# Nanobody design against a bacterial DUF2493 domain-containing protein

A glutamate in a loop just beyond a helix marked the binding site on this target, a bacterial DUF2493 domain-containing protein. Beside it lay a helical surface of leucine, tyrosine, glutamines and another glutamate. The binder was a nanobody (VHH). All structures and outcomes here were computed, not measured in experiments.

Target sequence: MRYVVSGSRIWSPSGQRVIRSIIQRWVVGLPADTVIVHGGARGVDTWVQQTAELYELKTEIYYPDWKKHGKAAGVIRNQQMINTKPDRVAIFWNGTSRGTKDMIDRALKAGISVEVPLTGDVLHPPETIT

Starting nanobody: QVQLVETGGGLVQAGGSLRLSCAASGRTFSDYHMAWFRQAPGTEREFVALIGRDGSTLYADSVKGRFVISRDNDKNMAYLQMNSLKSEDTAIYYCGAKEYGRRRNPTSPSSYDYWGQGTQVTVSS

Folding the sequences together gives this model.
Amino acid sequence: MRYVVSGSRIWSPSGQRVIRSIIQRWVVGLPADTVIVHGGARGVDTWVQQTAELYELKTEIYYPDWKKHGKAAGVIRNQQMINTKPDRVAIFWNGTSRGTKDMIDRALKAGISVEVPLTGDVLHPPETIT
Amino acid sequence: QVQLVETGGGLVQAGGSLRLSCAASGRTFSDYHMAWFRQAPGTEREFVALIGRDGSTLYADSVKGRFVISRDNDKNMAYLQMNSLKSEDTAIYYCGAKEYGRRRNPTSPSSYDYWGQGTQVTVSS
Repeated sequence: MRYVVSGSRIWSPSGQRVIRSIIQRWVVGLPADTVIVHGGARGVDTWVQQTAELYELKTEIYYPDWKKHGKAAGVIRNQQMINTKPDRVAIFWNGTSRGTKDMIDRALKAGISVEVPLTGDVLHPPETIT
Repeated sequence: QVQLVETGGGLVQAGGSLRLSCAASGRTFSDYHMAWFRQAPGTEREFVALIGRDGSTLYADSVKGRFVISRDNDKNMAYLQMNSLKSEDTAIYYCGAKEYGRRRNPTSPSSYDYWGQGTQVTVSS
């Protein structure tokens, strides 16, 4: 199973404690053959990587190429991750970060449902719903 | 083969601190997850803290914010700094080493390949 993960880089101290606990519980529930795909950013990506290392899950990291793409590097990287055709997308969003919003939009456009472990919600693509 | 020796246990008053050390001998210390478990009389060996090869850490809920696990790969040492000790922390503390790549639950004592002899920590009121 391939999971793309995206989430905010910046969290309050209390938000960080909550989201790191949610990430740990989420990782524990993943099948052992899961490959986690993330963007290598600070915050959620780093905490997911650390937890995956401890539970020995495979990861694939898509770093943005700021030298090649400048300001567009983040959104290009997000599309590269979606282009790997993940089975699922999981989002750990503080409600404001634009990079996480961009990933949500790209996943839904690609017909991939978005899981939100913090709230338990699942966002369905319009084609699947309609 | 890996041999583990714990030091630093003892008697301490509640609210006090202790620092446990785990000296590893043998090959490739840097390839192991290192962990501390503890066992009180009449209980099973319980997870306390884990540090991965890359320095990633995980703590049991009962010790978060009070205990800090660390490692020094150059010295083949793992450490557990225990602060704000409570009577509930009284136990024999064991250092464990787990080979990476076996995809076992790192918080389960059955997943660990090597153990030290244990060191007693006693917290008095």

Numbering is sequential along each chain and follows no antibody scheme. At the start, the binder's CDR2 lay against the helical surface around target L54, while CDR3 ran past target Y55 and the loop glutamate, E56. Each variant was made from the best design so far, and all mutations were in the binder.

## 1. K98->N, G101->N, R102->H

In CDR3, K98 formed a salt bridge with target E56, and the backbones of G101 and R102 hydrogen-bonded to the same glutamate. These mutations likely made a far looser binder than the starting design. No reliable pose emerged. Losing positive charge beside E56 or distorting the loop could each account for that.

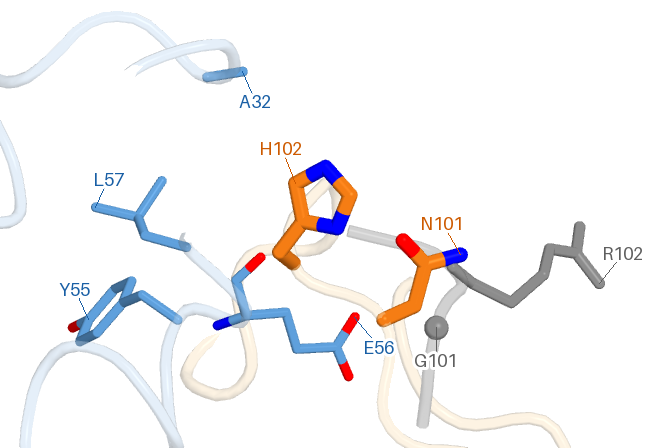
R102->H and G101->N overlaid on the earlier pose near target Y55 and E56, with old side chains gray, new ones orange and target residues blue. The close-ups each come from a single predicted structure, whose polar contacts are dashed; some don't hold up in repeat predictions, and the text doesn't count them.

## 2. R102->A, P106->A

In CDR3, R102 made a backbone hydrogen bond to target E56, and P106 rested against target Y55. According to the prediction, this variant bound much worse than the starting design. Its placement was uncertain. Alanine can make the same backbone bond, but it lacks arginine's charge and proline's rigid ring, and either loss may have mattered.

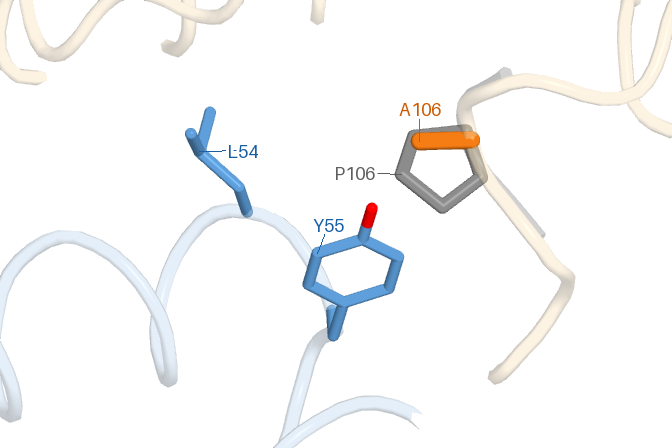
P106->A beside target L54 and Y55.

## 3. S56->D, G101->K

S56 in CDR2 lay against target Q50 and L54, while the backbone of G101 bonded to target E56. With these mutations, the modelled association was strongly disfavored relative to the starting design. No convincing complex formed. Aspartate may have been unwelcome near the acidic target E53, and lysine may have strained a turn suited to glycine.

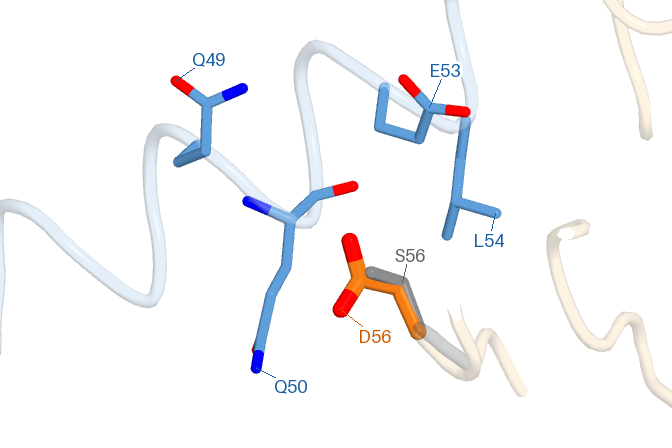
S56->D overlaid on the earlier pose, near target Q50, E53 and L54.

## 4. T57->L, R103->F, P106->Y

T57 in CDR2 grazed target L54. In CDR3, R103 hydrogen-bonded to the backbones of target A32 and E56, bonded to E56 through its own backbone too, and sat near the like-charged target K58. P106 met target Y55. The mutations greatly weakened predicted binding and left the pose unresolved. Two aromatic rings may have been too much for this stretch of loop.

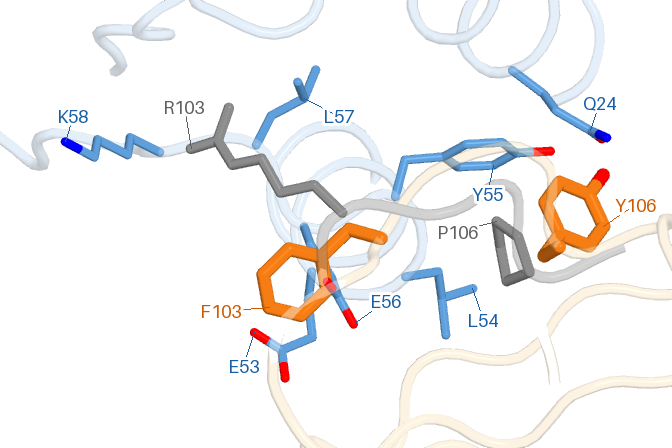
R103->F and P106->Y overlaid on the earlier pose, near target Y55, E56 and K58.

## 5. G52->I, L58->I, G101->R

In CDR2, G52 brushed target L54, and L58 leaned on target Q24 and Y55. G101 supplied its backbone bond to target E56. Relative to the starting design, this variant was predicted to be a much poorer binder. It had no dependable pose. Large side chains at two glycine positions may have caused crowding, though isoleucine's different branching at position 58 could also have contributed.

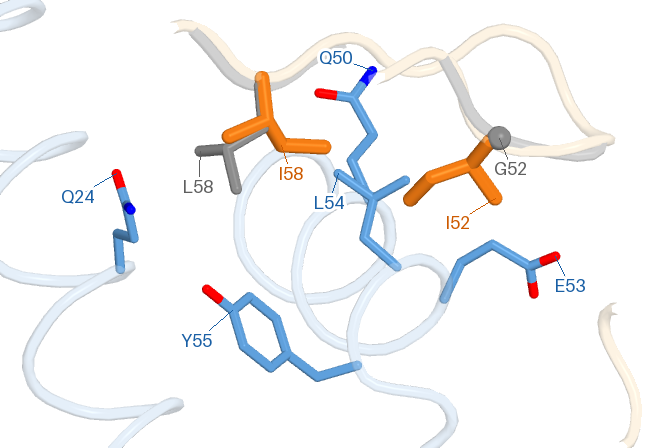
L58->I and G52->I overlaid on the earlier pose, near target Q24, L54 and Y55.

## 6. R53->K, E99->M, Y100->I

R53 in CDR2 formed a salt bridge with target E53. In CDR3, E99 skimmed target E56, and Y100 lay across both glutamates. These mutations likely made a looser binder than the starting design.

K53 kept no lasting contact, M99 and I100 only grazed target E56, and binder D54 lost its packing against target E53. Positive charge alone thus seemed insufficient at position 53. Arginine's reach and tyrosine's broad ring probably covered the glutamates better.

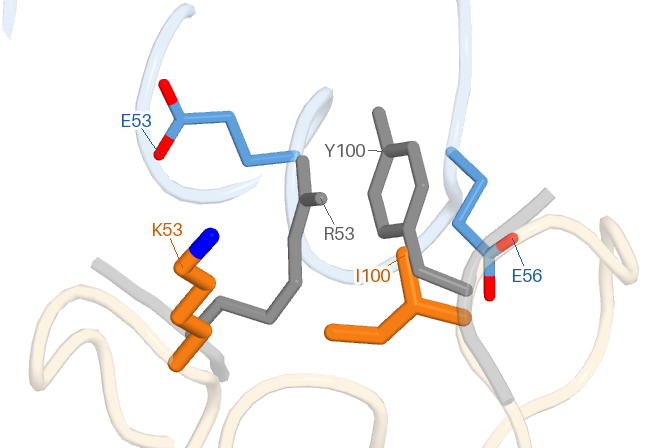
Y100->I and R53->K beside target E53 and E56.

## 7. L58->F, G101->S

L58 in CDR2 touched target Q24 and Y55, and G101 in CDR3 bonded to target E56 through its backbone. According to the prediction, the variant bound far worse than the starting design. It could not be placed with confidence. Phenylalanine may have overfilled leucine's space, or even a small serine may have disturbed the glycine's backbone geometry.

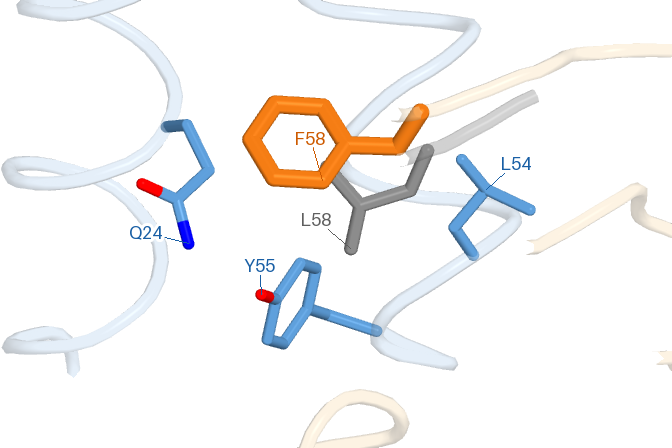
L58->F beside target Q24, L54 and Y55.

## 8. D54->Y, R102->H, N105->Y

D54 in CDR2 pressed against target E53 despite their shared negative charge. In CDR3, R102 made a backbone bond to target E56, and N105 lightly touched target Y55. For this variant, the computed association was disfavored relative to the starting design. The pose was unreliable. Any relief from removing the acid was apparently outweighed, perhaps by the bulky tyrosines or the loss of charge at position 102.

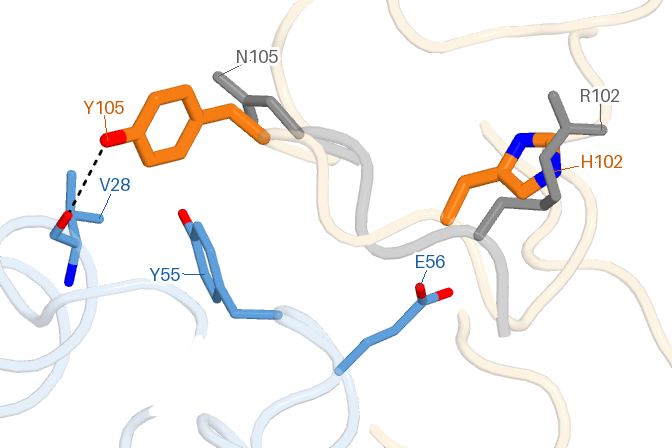
N105->Y and R102->H near target V28, Y55 and E56.

## 9. L50->Y, R102->K

L50 in CDR2 made a hydrophobic contact with target L54, and the backbone of R102 bonded to target E56. The pair sharply weakened predicted binding, and no credible pose remained. Lysine preserved the charge, so suspicion fell more on tyrosine, which put a larger, partly polar group where two leucines had met.

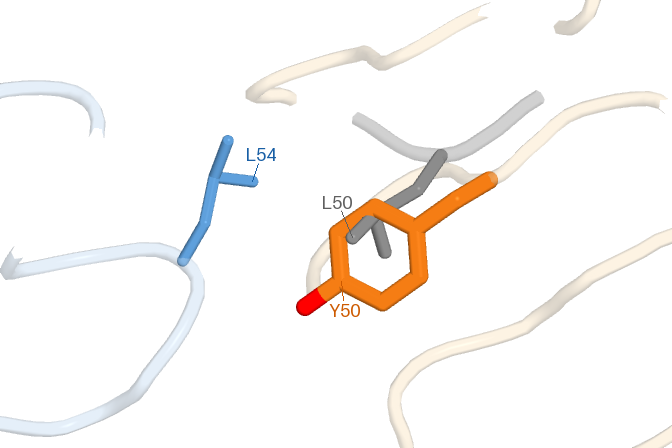
L50->Y beside target L54.

## 10. G101->H, T107->F

In CDR3, G101 made its backbone bond to target E56, and T107 brushed target Y55. Relative to the starting design, these mutations were predicted to make a far poorer binder. The complex was again ill defined. Every replacement of G101 had accompanied a large loss, suggesting a need for glycine, although none was tested alone.

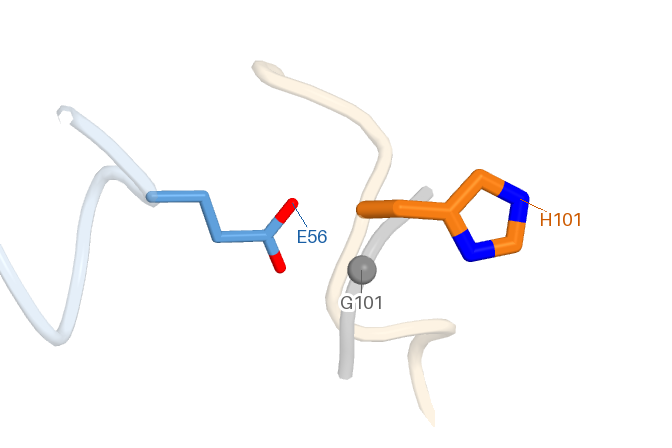
G101->H beside target E56.

## 11. R102->K, R103->H

Both CDR3 arginines made backbone bonds to target E56. The R103 side chain also reached the backbones of target A32 and E56, close to the positive target K58. These mutations likely made a tighter binder than the starting design, and both were carried forward.

K102 and H103 only grazed target E56, so added contacts did not explain the gain. The mostly neutral histidine may have eased repulsion from target K58 while lysine kept a positive charge near the acidic loop. Acceptance of K102 here also pointed toward L50->Y as the problem in variant 9.

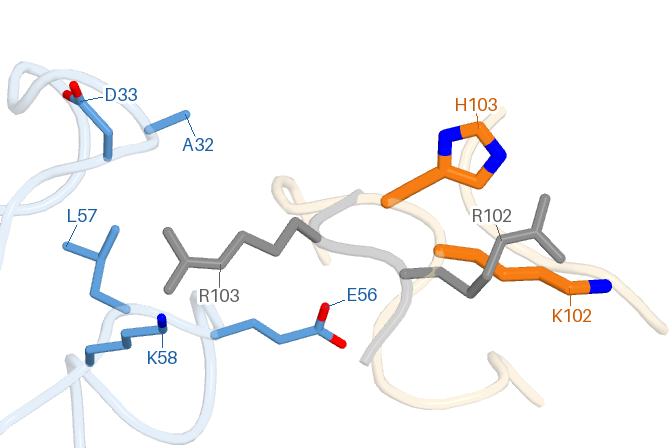
R103->H and R102->K near target A32, E56 and K58.

## 12. D54->E, G55->L, S56->G

In CDR2, D54 sat against the like-charged target E53, G55 had no lasting contact, and S56 lay on target Q50 and L54. According to the prediction, this variant bound better than the best design so far. All three mutations were kept.

E54 hydrogen-bonded to target Q49, made a backbone bond to target Q50 and still packed against target E53. L55 grazed target Q50, and G56 lightly touched target Q50 and L54. Binder H33 in CDR1 traded its bond to the backbone of target L54 for a hydrogen bond and packing with target E53, to which binder R53 added a backbone bond. The longer acid probably reached a polar partner while glycine let the loop settle, but their contributions were not separated.

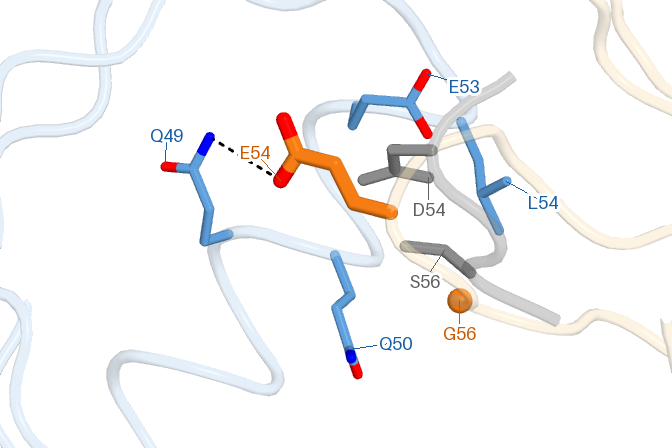
D54->E and S56->G beside target Q49, Q50, E53 and L54.

## 13. T57->W, E99->Y

T57 in CDR2 had only a glancing contact with target L54, as did E99 in CDR3 with target E56. With these mutations, the predicted association was strongly disfavored relative to the best design so far. No trustworthy pose was found. Light contact evidently did not guarantee spare room, and the large rings may have displaced the loops.

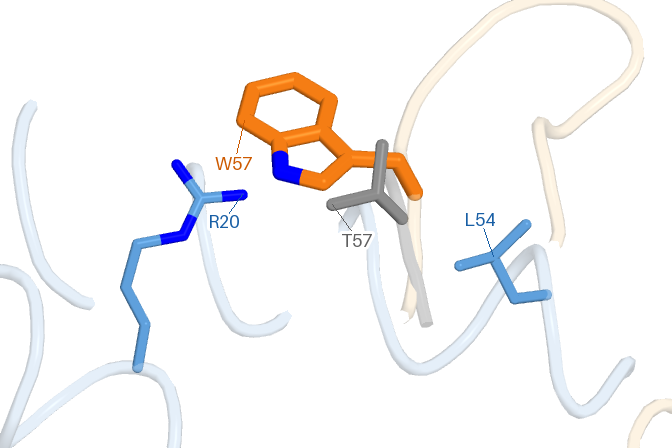
T57->W near target R20 and L54.

## 14. D31->N, L50->W

D31 in CDR1 had no persistent contact, whereas L50 in CDR2 nestled against target L54. The mutations greatly weakened modelled binding compared with the best design so far, leaving the placement in doubt. Tryptophan was the likelier cause, since its bulk could have pushed the target helix away.

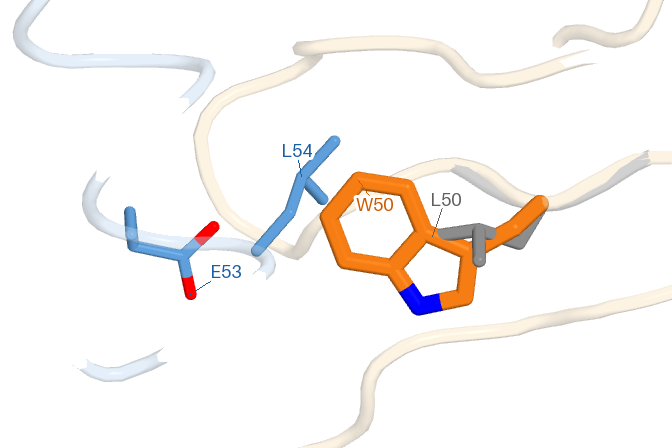
L50->W overlaid on the earlier pose, beside target E53 and L54.

## 15. L50->W, T107->G

L50 packed against target L54, while T107 in CDR3 no longer touched the target consistently. Relative to the best design so far, this variant was predicted to be a much poorer binder. It too lacked a reliable pose. A similar result with a different companion mutation added to the case against tryptophan at position 50.

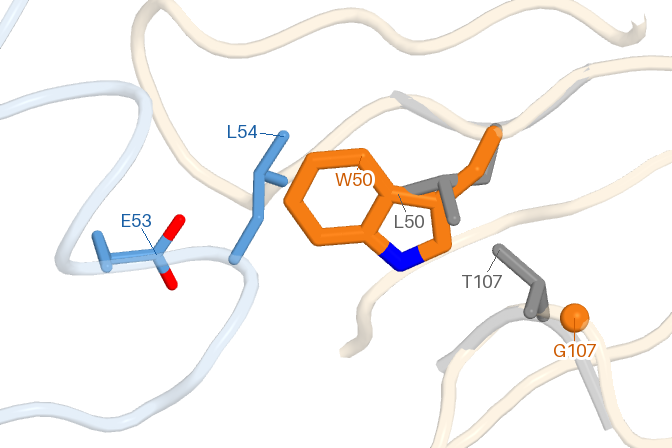
L50->W from the variant with T107->G, overlaid on the earlier pose near target E53 and L54.

## 16. D31->N, L50->W, N105->P

Of these residues, only L50 held a steady contact, with target L54. D31 in CDR1 and N105 in CDR3 had none. The combination likely made a far looser binder than the best design so far. The pose stayed uncertain, so proline did not rescue the mutations of variant 14, and crowding at position 50 remained the simplest explanation.

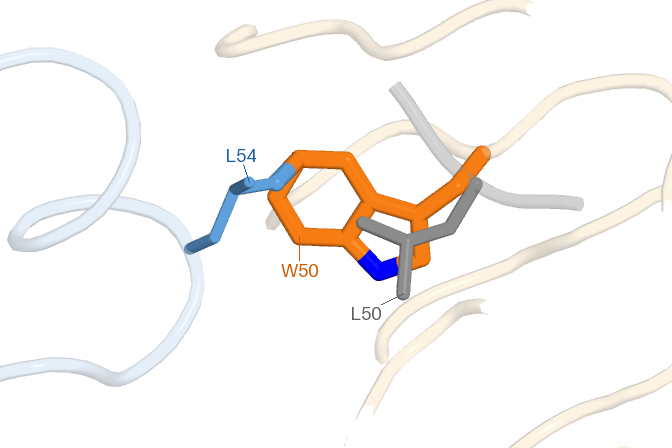
L50->W beside target L54.

## 17. N105->P, Y112->I

Neither N105 nor Y112, both in CDR3, made lasting contact with the target. According to the prediction, this variant bound better than the best design so far, and both mutations were retained. P105 and I112 also stayed clear of the target, so contacts offered no explanation. Proline may have stiffened the loop, but the gain could not be assigned to either mutation.

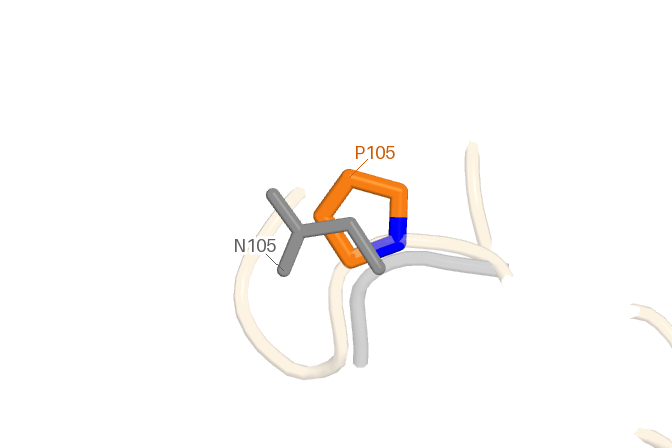
N105->P, with no target residue close enough to be drawn.

## The final design and what the target wanted

Variant 17 was the best overall, carrying D54->E, G55->L, S56->G, R102->K, R103->H, N105->P and Y112->I. It was predicted to bind far better than the starting design, with moderate confidence in the modelled interface.

Final nanobody: QVQLVETGGGLVQAGGSLRLSCAASGRTFSDYHMAWFRQAPGTEREFVALIGRELGTLYADSVKGRFVISRDNDKNMAYLQMNSLKSEDTAIYYCGAKEYGKHRPPTSPSSIDYWGQGTQVTVSS

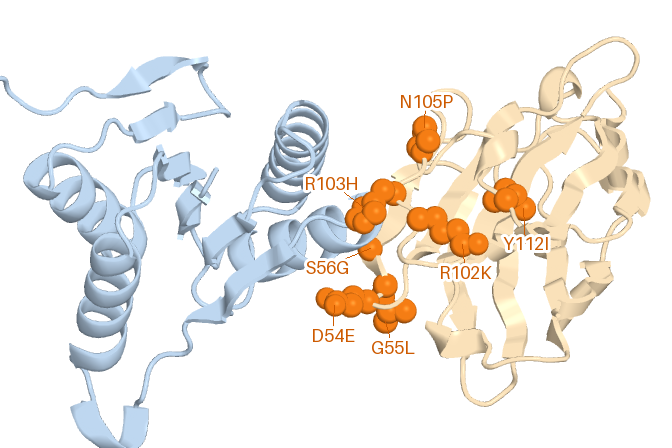
The final complex, with the target pale blue, the binder pale orange and side chains that differ from the start as orange spheres.

The predictions favored compact hydrophobic side chains against target L54 and Y55. Binder L50 and L58 covered L54, with L58 also reaching target Q24 and Y55, and binder P106 rested on Y55. Target E53 was best served by hydrogen bonding from binder H33, a salt bridge from binder R53 and packing from binder Y100. Nearby, binder E54 bonded to target Q49 and Q50 from a loop with glycine at position 56.

At target E56, the predictions favored backbone recognition. In the final model, binder G101, K102 and H103 all bonded to it through their main chains, with Y100 packed alongside. The preferred pattern was glycine at 101, a positive side chain at 102 and histidine at 103, near target K58.

The predictions argued most consistently against aromatic bulk at binder position 50 and any side chain at 101. More tentatively, they discouraged replacing R53, L58, Y100 or P106, or adding large rings at the edge of the interface. Because mutations always came in groups, these preferences remained inferences.